# Side chain replacements in a minibinder against a bacterial ribosome-associated protein

The target is a bacterial ribosome-associated protein, or possibly one domain of it.

Target sequence: METGTTKNIEINAEPIALYQILKFEALVSSGGEAKAAIDDGRVLVNGEVETRRRKKIMSGDIVEFEGERFNVVLK

Starting minibinder: NEEEEEGESGRRLRKRRRFHRIMSDIMREYQSRVPRRILRRIYRRYSRYLRENVDRLSDDEIEAVLDLMVRELRRLQ

Structure prediction before any mutation:
């Protein structure tokens, strides 16, 4: 079983809006669901709950959703 | 800037930010001890319960629910 590993999310360009990461990486099923998740406080960026839907995300940032952590890397 | 008196919506958001922050810390503690699928399932269940009941739970009751989450995880490691 796999435990304790931070996964990578590869992005094509930076900055990218937080809700777009959730949508494009299929962590949620729609943009509406991405925005709701952020509004609800279910998403963290670099260890802090982030409620700004369009928070600019850069390579090196850690996005966390539903207890899963993702390291953002630029292709 | 100091937080002003909040409406019900703002108080709800502040509570949700707090318990999800604590849940993130719990998940981090158990990520190497509990299988990922099980850990995620438990997270979703407690997150949903807390979100659906945020208005009627006191801070002490929220902490009690988070303690239940930790006890459940301890049984699985």

All structures and binding outcomes here are computational estimates, and none has been measured.

## Candidate 1: H20Y/R21Q

The predicted verdict on H20Y/R21Q is favorable, and this candidate replaces the starting design as the baseline.

Both positions lie in the binder's first helix. His20 rests against the target's Gly41 and Arg42 and hydrogen bonds to the Gly41 backbone. Tyr20 gives up that bond but covers the same residues with a larger ring. Next door, Arg21 forms a salt bridge with the target's Glu48, whereas Gln21 hydrogen bonds to the backbone of its Gly47. A few contacts elsewhere also come and go. Because the replacements arrive together, neither can take the credit alone.

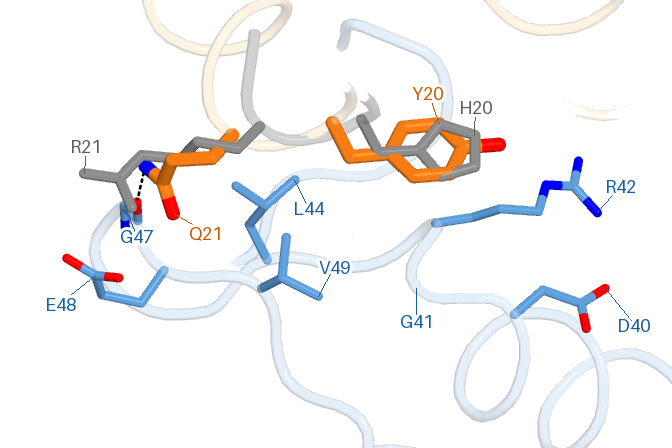
H20Y/R21Q near the target's Gly41, Arg42, Gly47 and Glu48, with old side chains in gray, new ones in orange and target residues in blue. In every panel, a dashed line is a polar contact in that particular model; the description keeps to bonds found in a majority of the models.

## Candidate 2: Y43F

If Y43F is tested, it should come out behind the baseline, so Tyr43 stays.

This residue, in the binder's second helix, lies against the loop formed by the target's Glu66 and Gly67. Phenylalanine touches the same pair, so the contacts do not explain the drop. The only chemical difference is the hydroxyl, which may make tyrosine a better match for such polar surroundings.

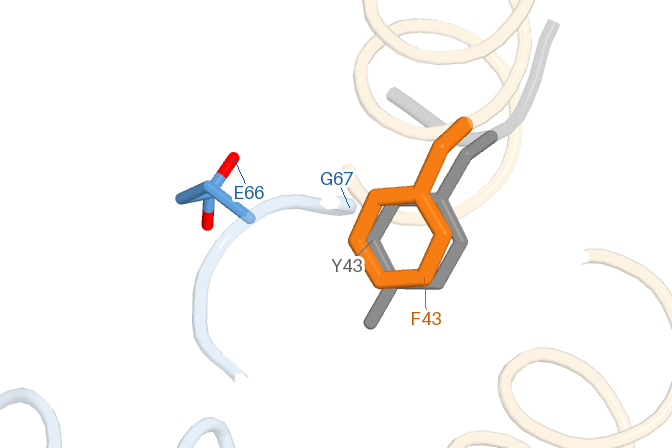
Y43F beside the target's Glu66 and Gly67.

## Candidate 3: S24W

The modelled effect of S24W on binding is negative, and the replacement is dropped.

Ser24, in the first helix, sits against the target's Leu44 and hydrogen bonds to its Glu64. Tryptophan loses that bond while reaching more of the target: Leu44, Glu64, Phe65 and Gly67. The binder shifts, its Arg17 leaves the target's Val49, and its Gln21 lets go of the target's Gly47. The large ring probably makes room for itself at the expense of its neighbors.

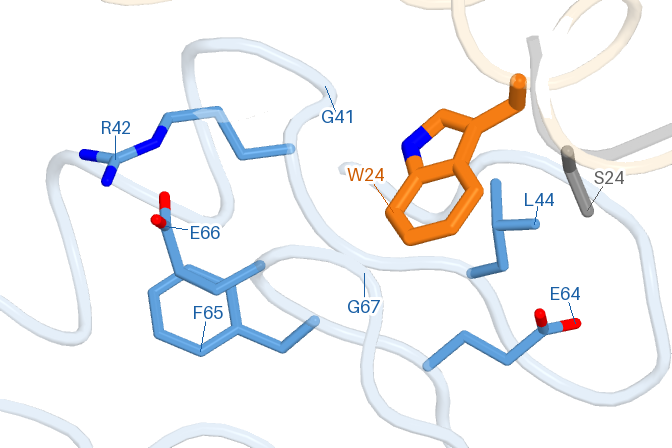
S24W with the target's Leu44, Glu64, Phe65 and Gly67.

## Candidate 4: R17H

Following R17H, the binder is expected to bind more weakly, so the baseline is unchanged.

Arg17, in the first helix, leans on the target's Val49 and hydrogen bonds to both the Val49 backbone and Thr51. Histidine touches both residues but makes neither bond. A likely reading is that its short, polar ring gives up arginine's reach without offering valine a good hydrophobic partner in return.

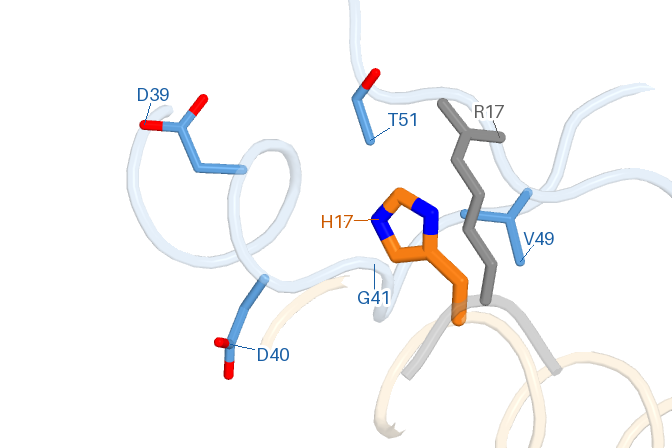
R17H next to the target's Val49 and Thr51.

## Candidate 5: R17D

Carrying R17D, the binder forms a predicted interaction far weaker than the baseline's, and the candidate is set aside.

The binder can no longer be placed reliably on the target, so there are no new contacts to compare with those of Arg17. Aspartate has little nonpolar surface to lay on the target's Val49, and it brings a negative charge toward a face already rich in acidic residues. Either could contribute.

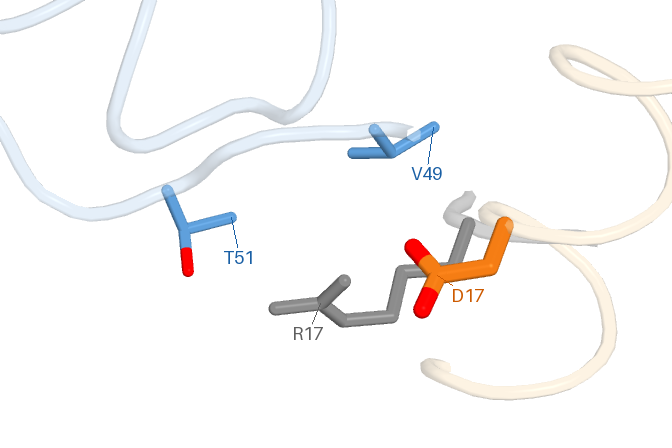
R17D with the target's Val49 and Thr51.

## Candidate 6: R44L

For R44L the computed call is favorable, and Leu44 joins the baseline.

In the binder's second helix, Arg44 forms a salt bridge with the target's Glu66. Leucine makes a nonpolar contact with that same glutamate, and the binder's Arg40, one turn away, gains a hydrogen bond to the Glu66 backbone. Exposed salt bridges often contribute little because water competes for both charges. A compact hydrophobic side chain may serve better here while letting its neighbor settle in.

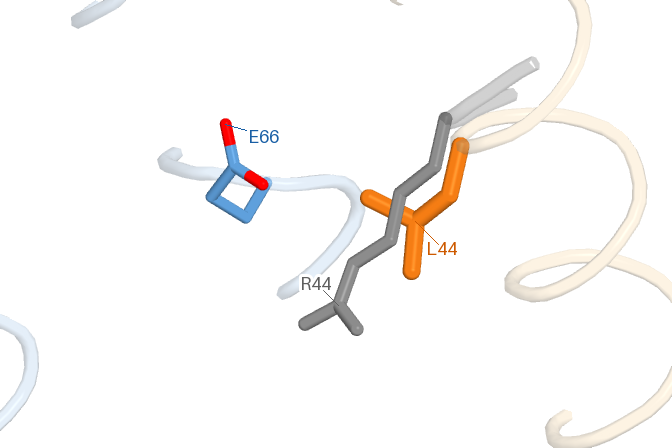
R44L beside the target's Glu66.

## Candidate 7: Y43L

Put to the test, Y43L should fall far behind the baseline, so tyrosine is retained.

With leucine replacing the ring that covers the target's Glu66 and Gly67, no dependable bound arrangement emerges. Glycine leaves its backbone exposed, which often suits a flat aromatic partner. Since phenylalanine costs less than leucine, the ring seems to matter most, with the hydroxyl adding something further.

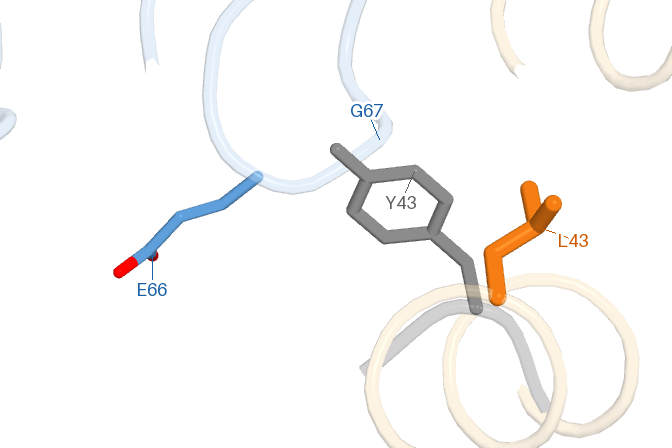
Y43L at the target's Glu66 and Gly67.

## Candidate 8: R17I

R17I has a positive effect on predicted binding and is carried forward.

The binder's Arg17 both touches the target's Val49 and hydrogen bonds to its backbone. Isoleucine keeps only the nonpolar contact. An unfavorable approach between the binder's Arg28 and the target's Arg69 also disappears. Taken with histidine and aspartate, this suggests that position 17 mainly needs an aliphatic surface against the valine, which arginine's long stem supplies only in part.

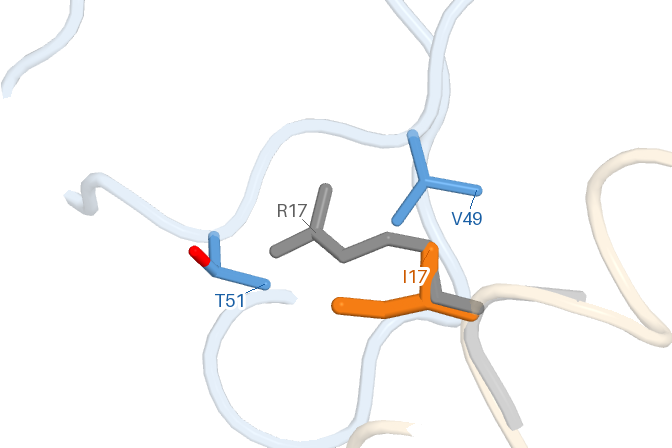
R17I near the target's Val49 and Thr51.

## Candidate 9: R16S

After R16S, the binder is predicted to hold the target more strongly, and this becomes the baseline.

Arg16, in the first helix, lies against the target's Asp40 and forms a salt bridge with it. Serine only grazes that residue. Elsewhere, the binder's Gln31 loses a hydrogen bond to the target's Arg69, and its Arg28 moves close to that positive charge again. These changes do not account for the gain, though a small side chain may simply let the helix sit more comfortably.

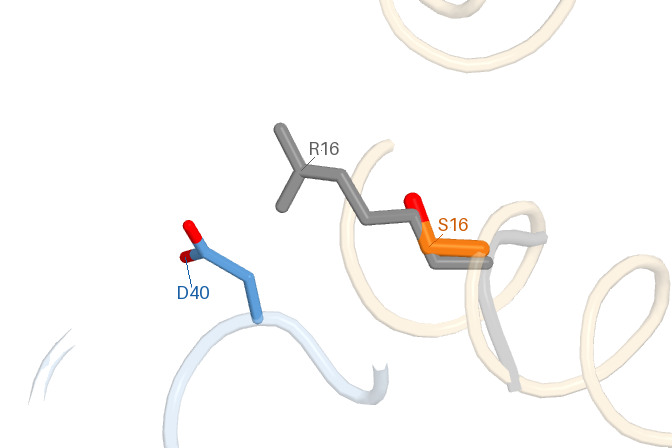
R16S beside the target's Asp40.

## Candidate 10: I17R

With I17R, the modelled interaction is weaker than that of the baseline, so Ile17 remains.

This puts the original arginine back, now alongside the binder's Ser16. It keeps the contact with the target's Val49 and adds hydrogen bonds to the Val49 backbone and Thr51. Isoleucine therefore comes out ahead in two backgrounds, supporting the idea that hydrophobic fit is worth more here than those bonds.

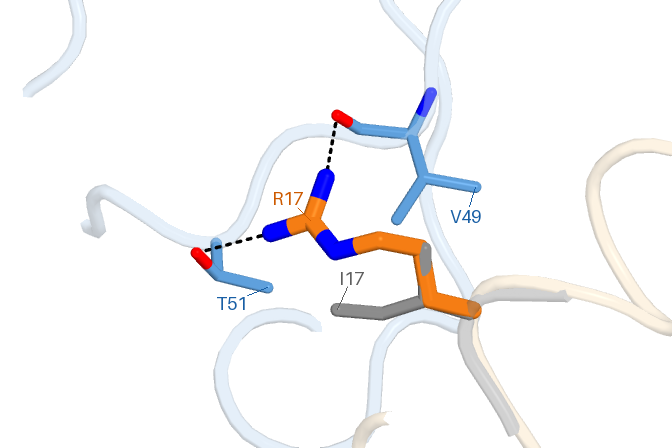
I17R with the target's Val49 and Thr51.

## Candidate 11: R36V/R51E

The computed assessment of R36V/R51E is strongly unfavorable, and neither replacement is kept.

Both sit in the binder's second helix. Arg36 forms a salt bridge with the target's Glu68, although it also lies near the positive Lys7. Valine loses both interactions and touches the target's Thr5 instead. Glu51, meanwhile, turns a like-charge encounter with the target's Arg42 into a salt bridge. That looks helpful on paper, so the lost bridge to Glu68 is a plausible culprit, but the two effects cannot be separated.

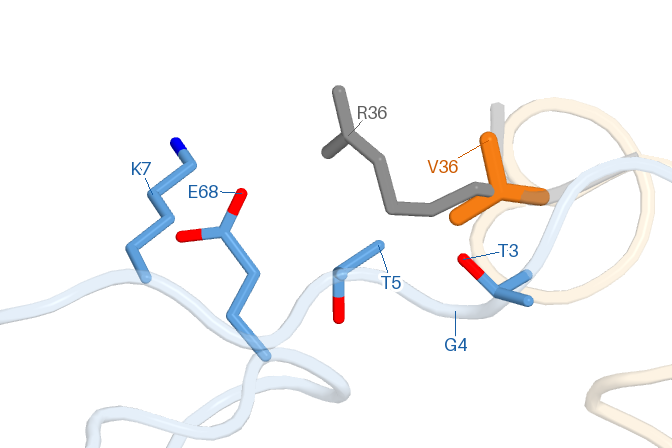
The R36V replacement near the target's Thr5, Lys7 and Glu68.

## Candidate 12: R40M/R51A

In a test, R40M/R51A is expected to trail the baseline by a wide margin, so both arginines stay.

The binder's Arg40 hydrogen bonds to the target's Glu66 backbone, lies across Gly67 and Glu68, and forms a salt bridge with Glu68. Methionine preserves only the nonpolar contacts. Ala51 removes the like charge near the target's Arg42 but makes no lasting contact of its own. The binder's Met27 and Leu44 also lose touch with the target's loop.

Arg40 may well anchor this region. However, both double replacements in this helix also remove Arg51, so a role for that residue cannot be excluded.

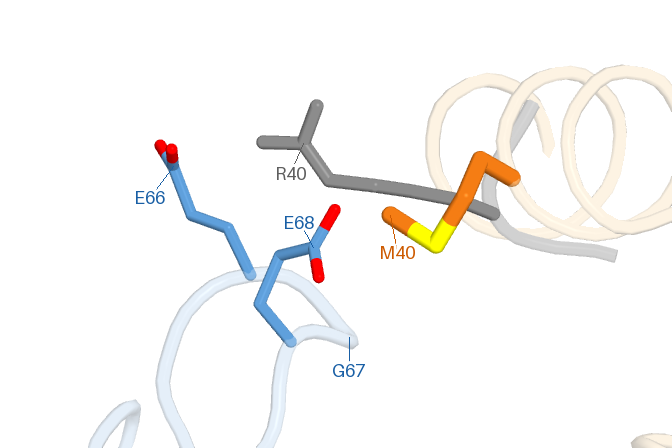
The R40M replacement along the target's Glu66, Gly67 and Glu68.

## Candidate 13: S16Y

The predicted effect of S16Y is sharply negative, and serine keeps its place.

Tyrosine makes fuller contact with the target's Asp40 than serine does, and the binder's Arg36 picks up contacts with Glu2 and Thr3 at the target's N-terminus. Added contact alone does not explain a loss. With serine ahead of both arginine and tyrosine, though, bulk at position 16 appears to be unwelcome.

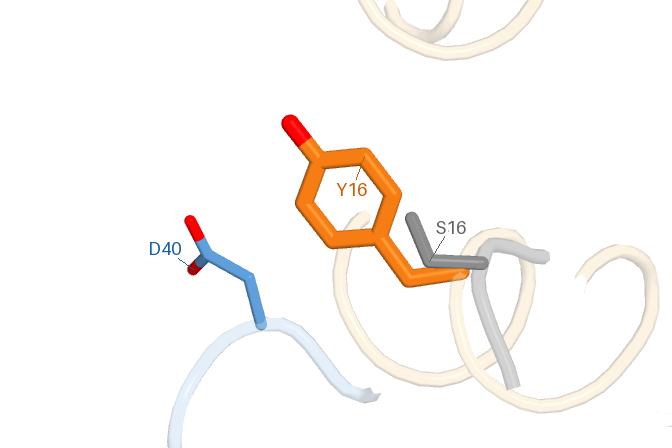
S16Y next to the target's Asp40.

## Candidate 14: S24R

Following S24R, modelled binding is far weaker, and the baseline stands.

Arginine might seem a natural partner for the target's Glu64, to which Ser24 hydrogen bonds, but the binder no longer finds a well-defined position. As with tryptophan, size is the likely problem. The space beside the target's Leu44 appears to suit a short polar side chain.

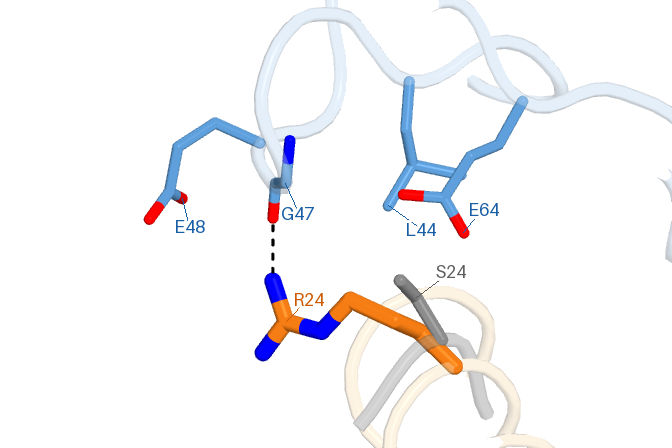
S24R among the target's Leu44, Gly47, Glu48 and Glu64.

## Candidate 15: L44F

Carrying L44F, the binder is predicted to interact much more weakly than the baseline does, so leucine stays.

Phenylalanine touches the target's Glu66 just as leucine does, but the binder's Arg40 loses contact with the target's Gly67. That is a small change for so large a drop. The rigid ring may crowd its neighbors, which would mean that shape matters here as well as hydrophobicity.

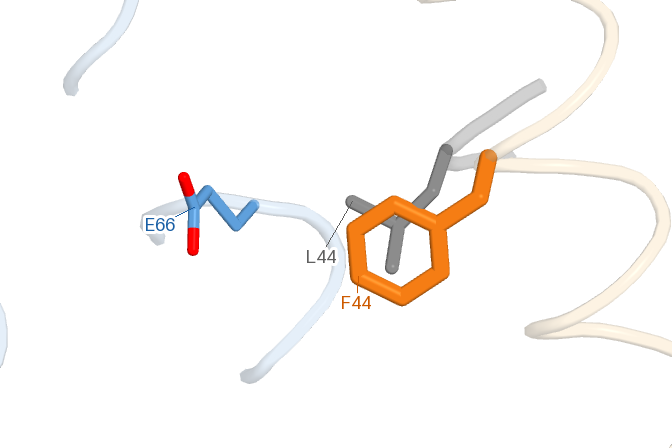
L44F beside the target's Glu66.

## Candidate 16: Q31H

The computed call on Q31H is about neutral, and the baseline keeps Gln31.

Late in the binder's first helix, glutamine only brushes the target's Arg69, and histidine makes similarly faint contact with its Glu2 and Thr5. Neither engages firmly, which probably explains why the exchange matters so little.

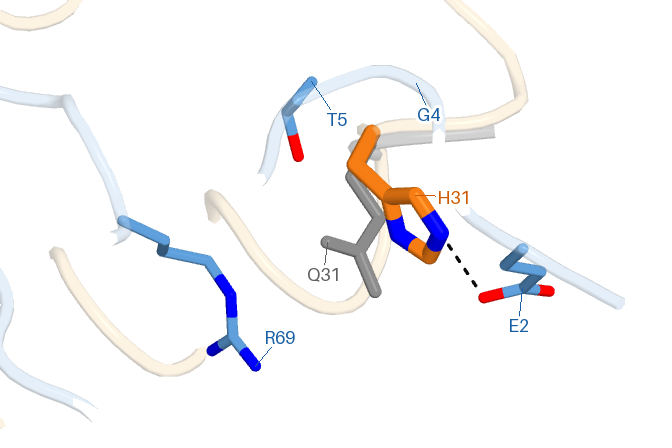
Q31H near the target's Glu2, Thr5 and Arg69.

## The resulting design

The best design overall is candidate 9, which carries R16S/R17I/H20Y/R21Q/R44L. Its predicted binding is far better than that of the starting design, and its interface is modelled with confidence.

Final sequence: NEEEEEGESGRRLRKSIRFYQIMSDIMREYQSRVPRRILRRIYLRYSRYLRENVDRLSDDEIEAVLDLMVRELRRLQ

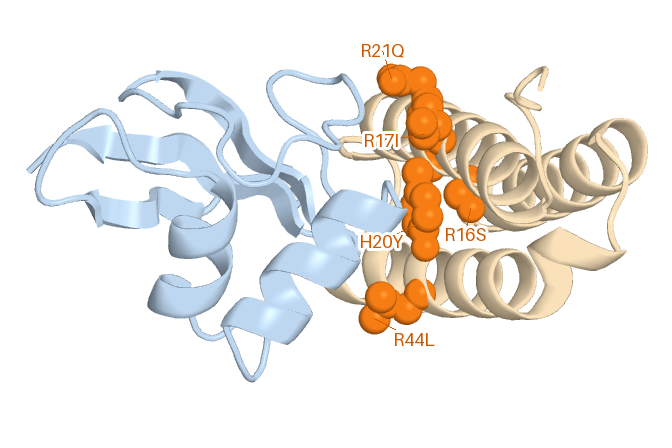
The whole final complex, with the target in pale blue, the binder in pale orange and side chains that differ from the start as orange spheres.

## What this target wants from a binder

Along the binder's first helix, the predictions favor an aliphatic residue at 17 against the target's Val49, a small residue at 16 near its Asp40, and serine at 24 between its Leu44 and Glu64. Tyr20 and Gln21 are favored as a pair, the first covering the target's Gly41 and Arg42, the second bonding to its backbone at Gly47 and Val49. The binder's Leu13 and Met27 add contacts but are untested, while position 31 accepts glutamine or histidine.

The second helix grips the target's Glu66, Gly67 and Glu68. Here the predictions favor tyrosine at 43 and leucine at 44. They also support keeping Arg36 and Arg40, which both pair with Glu68, although each is only replaced together with Arg51.

The models argue against bulk at 16 or 24, aspartate or histidine at 17, losing the ring at 43 and adding one at 44. Although this face of the target is acidic, the predictions do not reward every salt bridge, and at 16 and 44 they prefer a smaller, uncharged side chain to arginine.